# A nanobody against hydrogenase 3 maturation protease

The surface we are looking at is mostly loop: a stretch rich in methionine, carrying a phenylalanine and a histidine, with aspartates nearby. It belongs to hydrogenase 3 maturation protease from Escherichia coli O157:H7, and a nanobody covers it. Every structure and every effect on binding here is computed, not measured.

Our target: TDVLLCVGNSMMGDDGAGPLLAEKCAAAPKGNWVVIDGGSAPENDIVAIRELRPTRLLIVDATDMGLNPGEIRIIDPDDIAEMFMMTTHNMPLNYLIDQLKEDIGEVIFLGIQPDIVGFYYPMTQPIKDAVETVYQRLEGWEGNGGFAQLAVEEE

Our starting binder: EVQLVESGGGLVQPGGSLTLSCAASGFTFSTYYMAWYRQAPGKKRELVAFINTEGNPLYMDSVKGRFTISRDNAKNSVYLQMNSLRAEDTAVYYCAASLYKKIRPSWGQGTLVTVSS

This is the structural model for those sequences.
């Protein structure tokens, strides 16, 4: 009962990272993940995800973390609660996670640092490479998948 | 450089009203998502209300029906009208600004709202 929620808009350059991962998994499944392509409106999948009663939910999204393009980080859900991040046009990420977490044992958010996010731009090579890295790690995934956690900046 | 300056906080009795304002500068205001967060003593900062670039709002259940967020793109300002205030609304209120997919917002310095008899 591991669920992978892929988030993003394939028409917006590197914001297509999540959808690309979902496409790779559909073509050649890795591990035992139930994959949901949430697209640009993952809030529409909340009910379906909760009905799967996952013990583990992995959310993958292009995320501007102030890093070099293609860098991958795990973001602690507790840190997300204090962040104002828009994964969709309609709601902040912390609100989405709050709607999900009551019924889910573990929520893991994985951000991929984009280079170019814009209408009609192609996905850049560093993001394609990052998606491939995440895809290969799905088999035998434990903990944070071997990815570094995003460091919280102090004031 | 993004700058956000909140104003309008103060001491108010339960059932009273306040309007918070946030003046923004240093960025193209109309392209940013805006929000009000609040932080009560000893608690983590929490979302109160959000407004997208098109002016569509979202409210947390604890304030729905009592608070109204709005934006004025001509004045580079966002507002929070707070009605029917309760003691549990006591907090420092922060204006926040973010772009699509950006994890770290820009924050204002905060304005204190105290609801007490």
């Amino acid at each position: 009962t591991d669920v992978l929620l892929c988030v993003g808009n394939s028409m917006m350059g590197d914001d297509g990272a999540g959808p690309l991962l979902a496409e790779k998994c559909a073509a050649a499944p890795k591990g035992n993940w139930v994959v949901i392509d949430g697209g640009s409106a993952p809030e529409n999948d909340i009910v379906a995800i909760r009905e799967l009663r996952p013990t583990r939910l992995l959310i993958v999204d292009a995320t501007d973390m102030g890093l070099n393009p293609g860098e991958i980080r795990i973001i602690d859900p507790d840190d997300i609660a204090e962040m104002f991040m828009m994964t969709t046009h309609n709601m902040p990420l912390n609100y989405l996670i709050d709607q999900l977490k009551e019924d889910i044992g573990e929520v893991i958010f994985l951000g991929i640092q984009p280079d170019i996010v814009g209408f009609y731009y192609p996905m850049t090579q560093p993001i394609k490479d990052a998606v491939e890295t995440v895809y290969q790690r799905l088999e035998g995934w434990e903990g944070n998948g071997g990815f570094a956690q995003l460091a919280v900046e102090e004031e | 450089e993004v700058q956000l300056v909140e104003s309008g906080g103060g001491l108010v009795q339960p059932g009273g009203s306040l309007t918070l304002s946030c003046a923004a500068s240093g960025f193209t205001f109309s392209t940013y998502y805006m929000a009000w967060y609040r932080q009560a003593p000893g608690k983590k900062r929490e979302l109160v209300a959000f407004i997208n670039t098109e002016g569509n709002p979202l409210y947390m259940d604890s304030v729905k029906g009592r608070f109204t967020i709005s934006r004025d793109n001509a004045k580079n300002s966002v507002y929070l009208q707070m009605n029917s205030l309760r003691a549990e609304d006591t907090a420092v209120y922060y204006c926040a600004a973010s772009l699509y997919k950006k994890i770290r917002p820009s924050w204002g310095q905060g304005t204190l709202v105290t609801v007490s008899s």

Numbering runs sequentially along each chain, without an antibody scheme. Each step mutates the best binder so far, the incumbent. Mutated residues are always the binder's, and the partners they touch are the target's.

## CDR3 and the target's central loop

We begin with three CDR3 mutations: Tyr100 to Phe, Arg104 to His and Pro105 to Gly. Tyr100 hydrogen-bonds to target Asp15 and touches Thr88, Arg104 bonds to the Ala151 backbone, and Pro105 rests on Phe84. The predicted effect is stronger binding, and all three carry forward. Phe100 now lies against Thr87, Thr88 and His89, while the other two largely let go. The loop may suit a nonpolar ring, but we cannot credit one mutation.

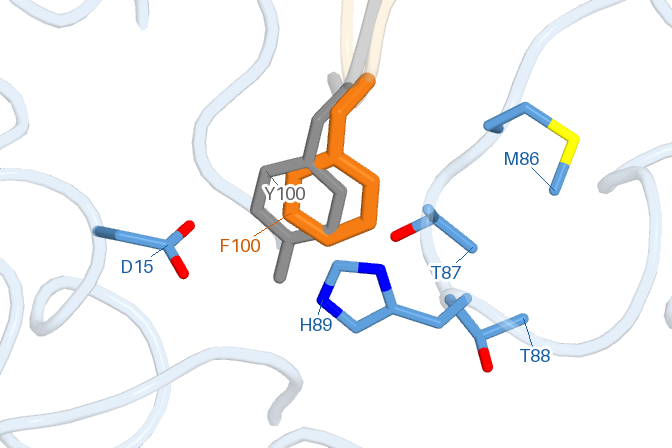
Tyr100 (gray) to Phe (orange), with target Asp15 and Met86 through His89 in blue. Here and below, any dashes link polar atoms that lie close in one sampled model; a bond that most other predictions lack is treated as absent in the text.

Next come Phe50 to Met, Ser98 to Ile and Lys102 to Arg. Phe50, in CDR2, spans target Phe84, Met86 and Asn90 through Pro92; Ser98 bonds to the Phe84 backbone; Lys102 touches Asp64. The model suggests affinity ends up far lower, with no reliable placement of the binder. Losing the broad ring or the hydrogen bond could explain it.

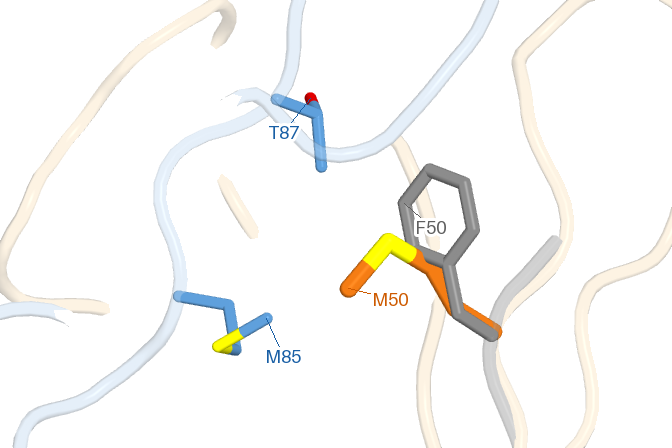
Phe50 to Met near target Met85 and Thr87, with the old binder laid onto the new pose.

Now take Phe50 to Tyr, Ala97 to Val and Phe100 to Lys. Both rings lie on the target's central loop, and Ala97 grazes Phe84. This combination renders the binder much less sticky in the prediction, and its position is uncertain. Perhaps these packing sites tolerate a hydroxyl or a charge poorly.

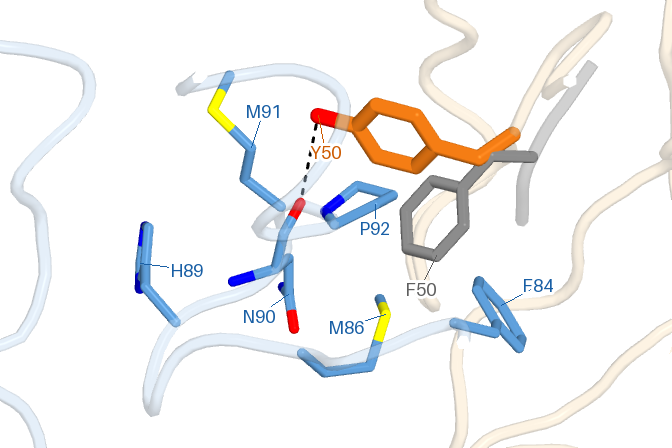
Phe50 to Tyr, with target Phe84, Met86 and His89 through Pro92.

Consider Tyr33 to Ser, Ala97 to Met and Ile103 to Phe. Tyr33, in CDR1, touches target Met86 and bonds to His89; Ala97 borders Phe84; Ile103 sits against Met65 and Met85. Here is the computed call: binding is sharply down. No dependable structure emerges, so lost packing at 33 and crowding elsewhere remain guesses.

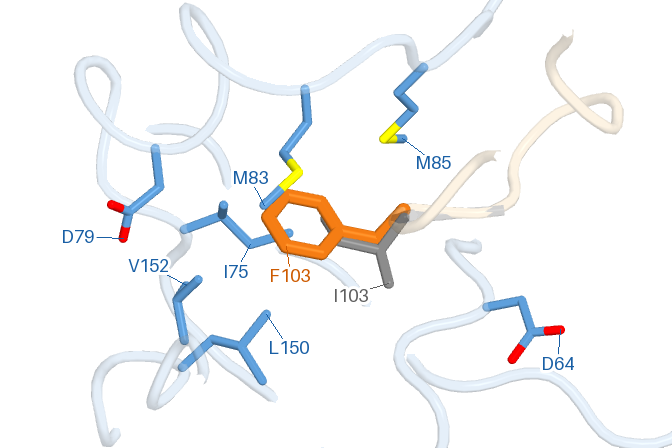
Ile103 to Phe, with target Asp64, Ile75, Met83, Met85 and Leu150.

## Along the loop from Phe84 to His89

This step changes only Ser98 to Asn, where serine touches target Phe84 and bonds to its backbone. With this mutation, the modelled complex is tighter, and we have a new incumbent. Asn98 makes the same contacts, so they do not explain the gain; its longer amide may reach the backbone more comfortably.

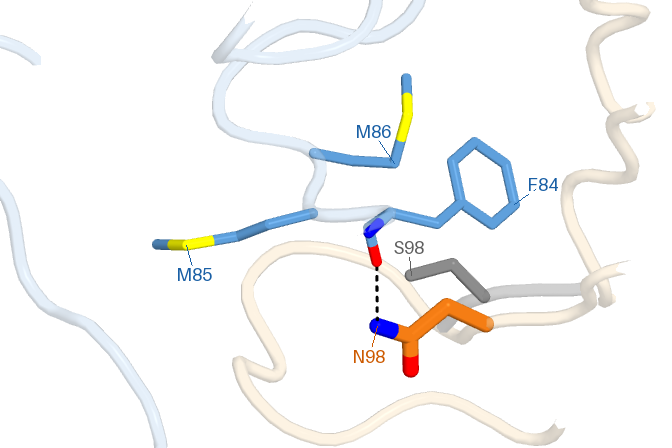
Ser98 to Asn, with target Phe84, Met85 and Met86.

We move to Tyr33 to Asn, Asn98 to Ile and His104 to Arg. Tyr33 and Asn98 both touch target Phe84, while His104 has no steady partner. Introducing these greatly lowers predicted affinity and leaves the docking unresolved. A plausible cost is that isoleucine's side chain cannot hydrogen-bond, compounded by the missing ring.

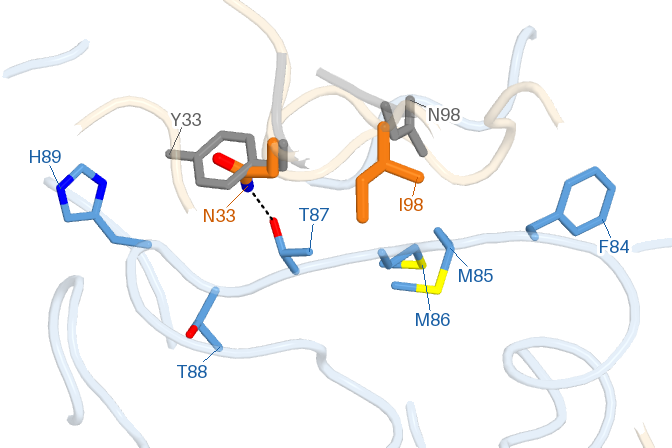
Tyr33 to Asn and Asn98 to Ile, with target Phe84 through His89.

What about Leu99 to Glu? The leucine only brushes target Met86. Predicted binding is neither stronger nor weaker, so the incumbent stays. Glutamate is equally peripheral, which probably explains the tolerance. New hydrogen bonds elsewhere, including binder Arg45 to target Glu82, bring no net gain.

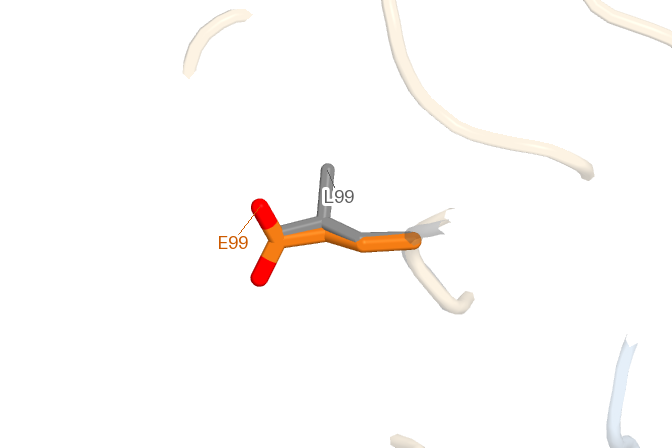
Leu99 to Glu, with no target residue close enough to draw.

Next are Asn98 to Asp, Phe100 to Arg and His104 to Tyr. Asn98 holds the target's Phe84 backbone, Phe100 covers Thr87 through His89, and His104 is unengaged. The model suggests this leaves affinity far lower, without a trustworthy arrangement. Charges may be costly against this loop, and aspartate also lacks asparagine's hydrogen-bond donor.

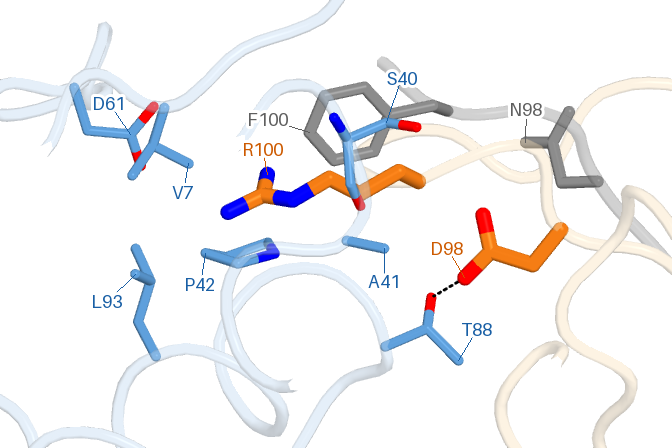
Phe100 to Arg and Asn98 to Asp near target Val7, Asp61 and Thr88, with the old binder laid onto the new pose.

## The aspartates and the histidine

Now we try Phe100 to His, Lys101 to Tyr and His104 to Ile. Beside the loop-bound Phe100 and the free His104, Lys101 forms salt bridges with target Asp15 and Asp61. The changes make the binder far less sticky by prediction, and its contacts cannot be trusted. Tyrosine cannot balance those negative charges, a reasonable suspect among the three changes.

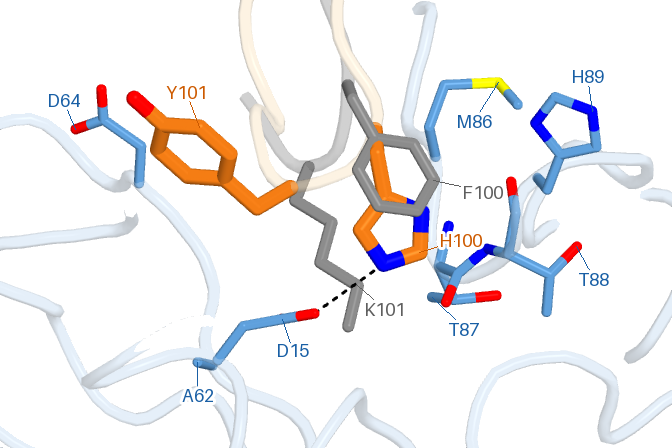
Lys101 to Tyr and Phe100 to His, with target Asp15, Asp64 and Met86 through His89.

Then comes Tyr33 to Thr alone. The tyrosine lies on target Phe84, Met86 and His89 and hydrogen-bonds to the histidine. The computed call: binding is down steeply. Threonine keeps Phe84 and Met86 but loses His89, and a new bond from binder Glu54 to that histidine does not compensate. The ring's reach appears to matter.

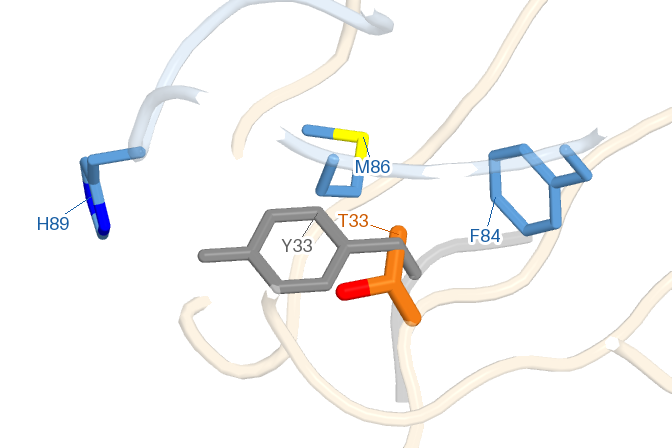
Tyr33 to Thr, with target Phe84, Met86 and His89.

Take Glu54 to Asp, Asn98 to Ile and Lys102 to Ser. In the incumbent, Glu54 has no lasting contact, Asn98 bonds to target Phe84, and Lys102 leans on Asp64. When these go in, the predicted complex is weaker. Asp54 bonds to His89 and Ser102 makes only glancing contacts. The binder shifts, with Ile98 on Met85 through Thr87 and binder Tyr33 and Ala35 leaving Phe84, possibly because the anchor at 98 is gone.

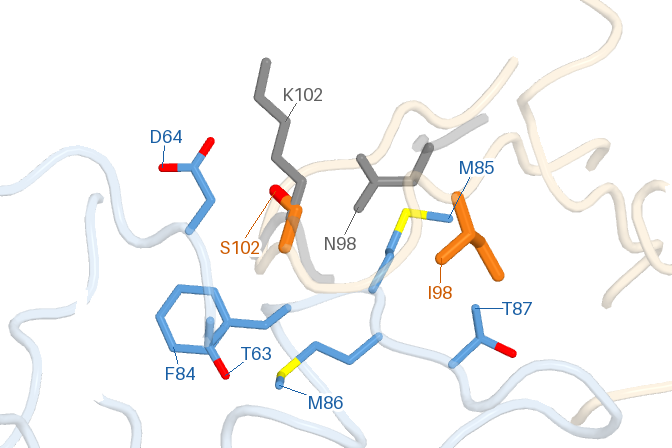
Asn98 to Ile and Lys102 to Ser, with target Asp64 and Phe84 through Thr87.

Compare Asn98 to Thr, Leu99 to Glu and Lys102 to Ser, at positions facing target Phe84, Met86 and Asp64 respectively. Introducing them keeps expected affinity about level, and the incumbent stands. Glu99 and Ser102 skim the surface. Thr98 preserves the backbone bond, suggesting that another small polar residue can serve.

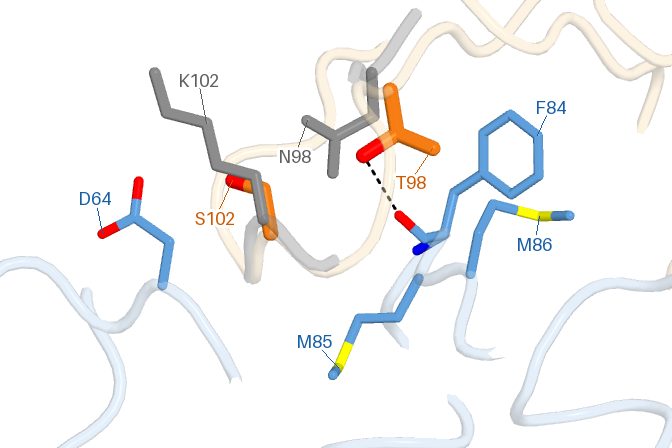
Asn98 to Thr and Lys102 to Ser, with target Asp64 and Phe84 through Met86.

The next step combines Tyr33 to Asp, Asn98 to Asp and Phe100 to Arg, all replacing residues that touch the target between Phe84 and His89. The expected result is much weaker binding, with no convincing fit. Burying three charges against a largely uncharged stretch may be too costly.

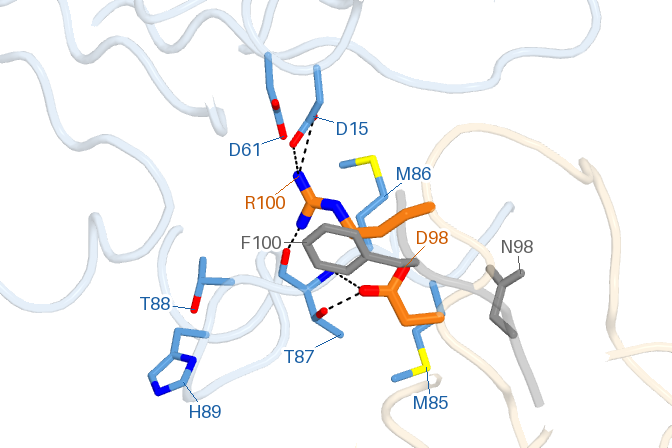
Phe100 to Arg and Asn98 to Asp, with target Asp15, Asp61 and Met85 through His89.

## Around the target's Phe84

Here we have Ala35 to Val, Asn52 to Thr and Ala97 to Val. Ala35 contacts target Phe84, Ala97 grazes it, and Asn52 bonds to the His89 backbone. The model puts affinity far below the incumbent's and cannot settle the binder's position. Valines might crowd the ring, or threonine might miss the bond.

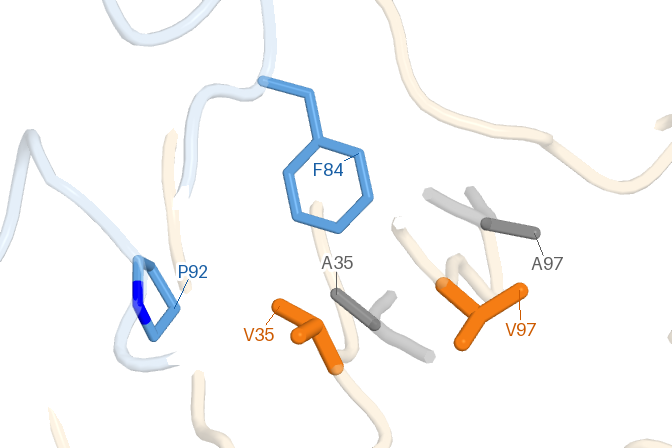
Ala35 to Val and Ala97 to Val, with target Phe84 and Pro92.

Ala96 to Trp changes another residue touching target Phe84. The computed verdict is that binding falls sharply. Trp96 meets Met85 instead, and binder Tyr33 and Ala35 lose Phe84. Alanine apparently leaves room for the target's ring, and tryptophan takes that room away.

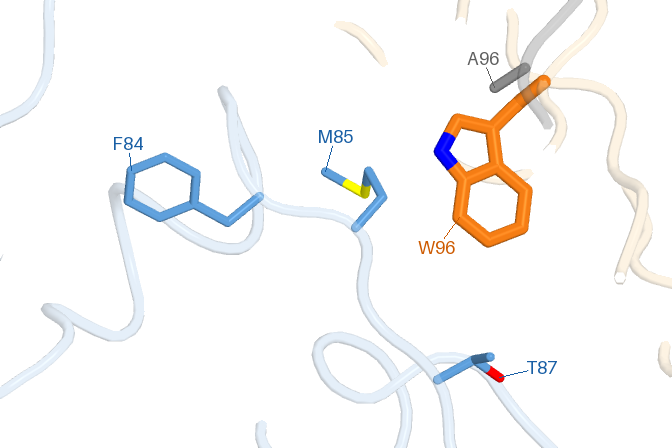
Ala96 to Trp, with target Phe84, Met85 and Thr87.

## CDR1 and CDR3 side by side

Now consider Met34 to Tyr, Leu99 to Glu and Lys102 to Ser. Met34 brushes target Phe84, Leu99 brushes Met86, and Lys102 rests on Asp64. With these introduced, the modelled complex is tighter, and all three join the incumbent. The new side chains touch only lightly, but in the binder's framework Tyr37 gains a bond to target Asn94 and Leu47 meets target Tyr95. Tyr34 may help indirectly, though it is never tested alone and the contacts give no clear explanation.

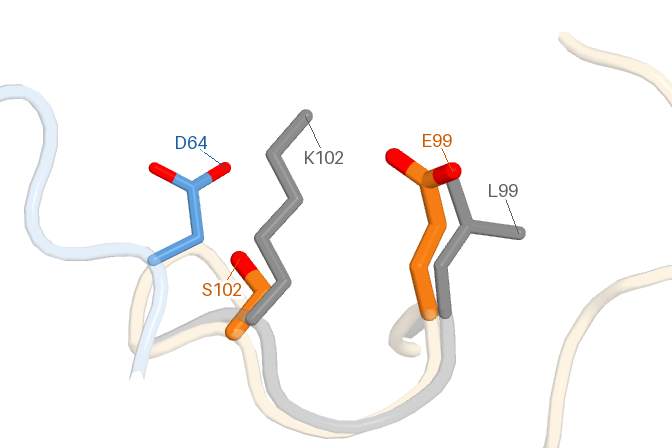
Lys102 to Ser and Leu99 to Glu, with target Asp64.

From there we try Tyr34 to Met, Asn98 to Ile and Ser102 to Lys. Tyr34 and Ser102 skim the target, while Asn98 bonds to its Phe84 backbone. These mutations lower predicted affinity substantially. Met34 loses contact, Lys102 gains a salt bridge to Asp64, and Ile98 meets Met85 and Thr87 as the binder shifts. This design differs from the earlier Leu99 to Glu variant only by Ile98, which points to the lost backbone bond.

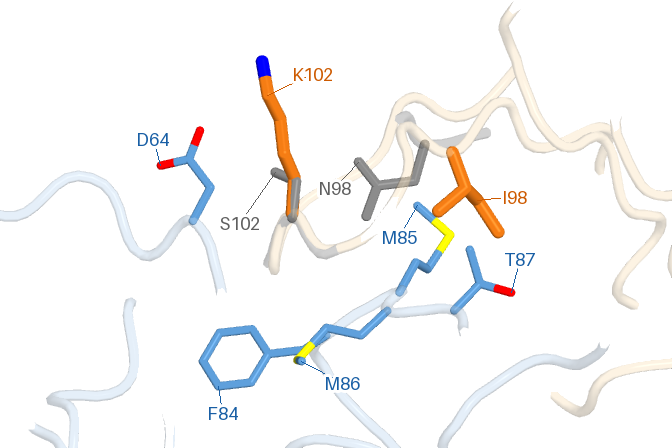
Asn98 to Ile and Ser102 to Lys, with target Asp64 and Phe84 through Thr87.

We turn to Tyr33 to Gln, Leu58 to Met and Phe100 to Ile. Tyr33 covers target Phe84, Met86 and His89; Leu58 touches Met91 and Tyr95; Phe100 spans Met86 through His89. The predicted effect is far weaker binding. Met58 and Ile100 keep those partners, and Gln33 still bonds to His89 but loses Phe84. Aromatic shape may matter beyond simply making contact, though the three effects cannot be separated.

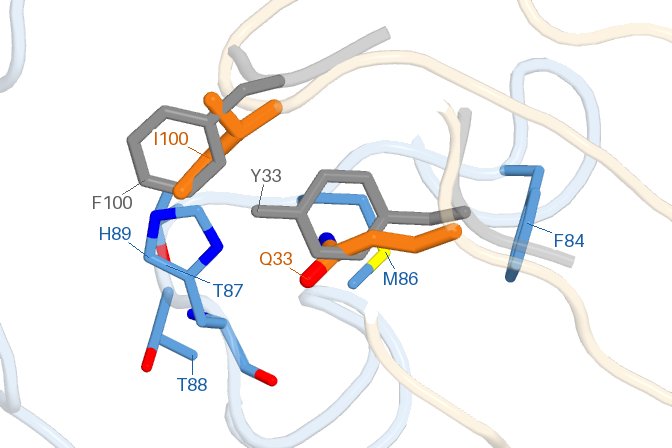
Phe100 to Ile and Tyr33 to Gln, with target Phe84 and Met86 through His89.

## The whole interface

The best design carries Met34 to Tyr, Ser98 to Asn, Leu99 to Glu, Tyr100 to Phe, Lys102 to Ser, Arg104 to His and Pro105 to Gly. It is predicted to bind far better than the start, with moderate confidence in its interface.

Its sequence: EVQLVESGGGLVQPGGSLTLSCAASGFTFSTYYYAWYRQAPGKKRELVAFINTEGNPLYMDSVKGRFTISRDNAKNSVYLQMNSLRAEDTAVYYCAANEFKSIHGSWGQGTLVTVSS

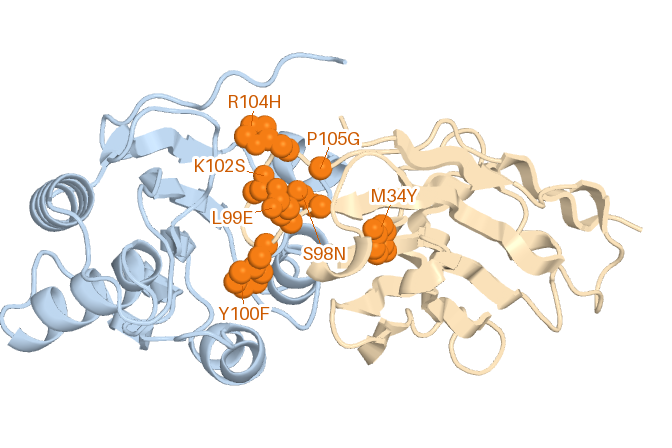
The final complex, target pale blue and binder pale orange, with side chains that differ from the start as orange spheres.

So what does this target want? The predictions favor a cradle for its Phe84: small residues at binder positions 35 and 96, aromatic walls from Tyr33 and Phe50, and a small neutral hydrogen-bonding residue at 98, preferably asparagine. Tyr33 also reaches target His89, where binder Phe100 joins it.

The favored designs keep binder Lys101 paired with target Asp15 and Asp61, and binder Ile103 against the target's methionines, although positions 35, 50, 100, 101 and 103 are only ever changed alongside others. Binder positions 99 and 102 appear more forgiving. The predictions argue against filling the space for Phe84, removing the ring at 33, putting isoleucine at 98, or pressing new charges against the central loop.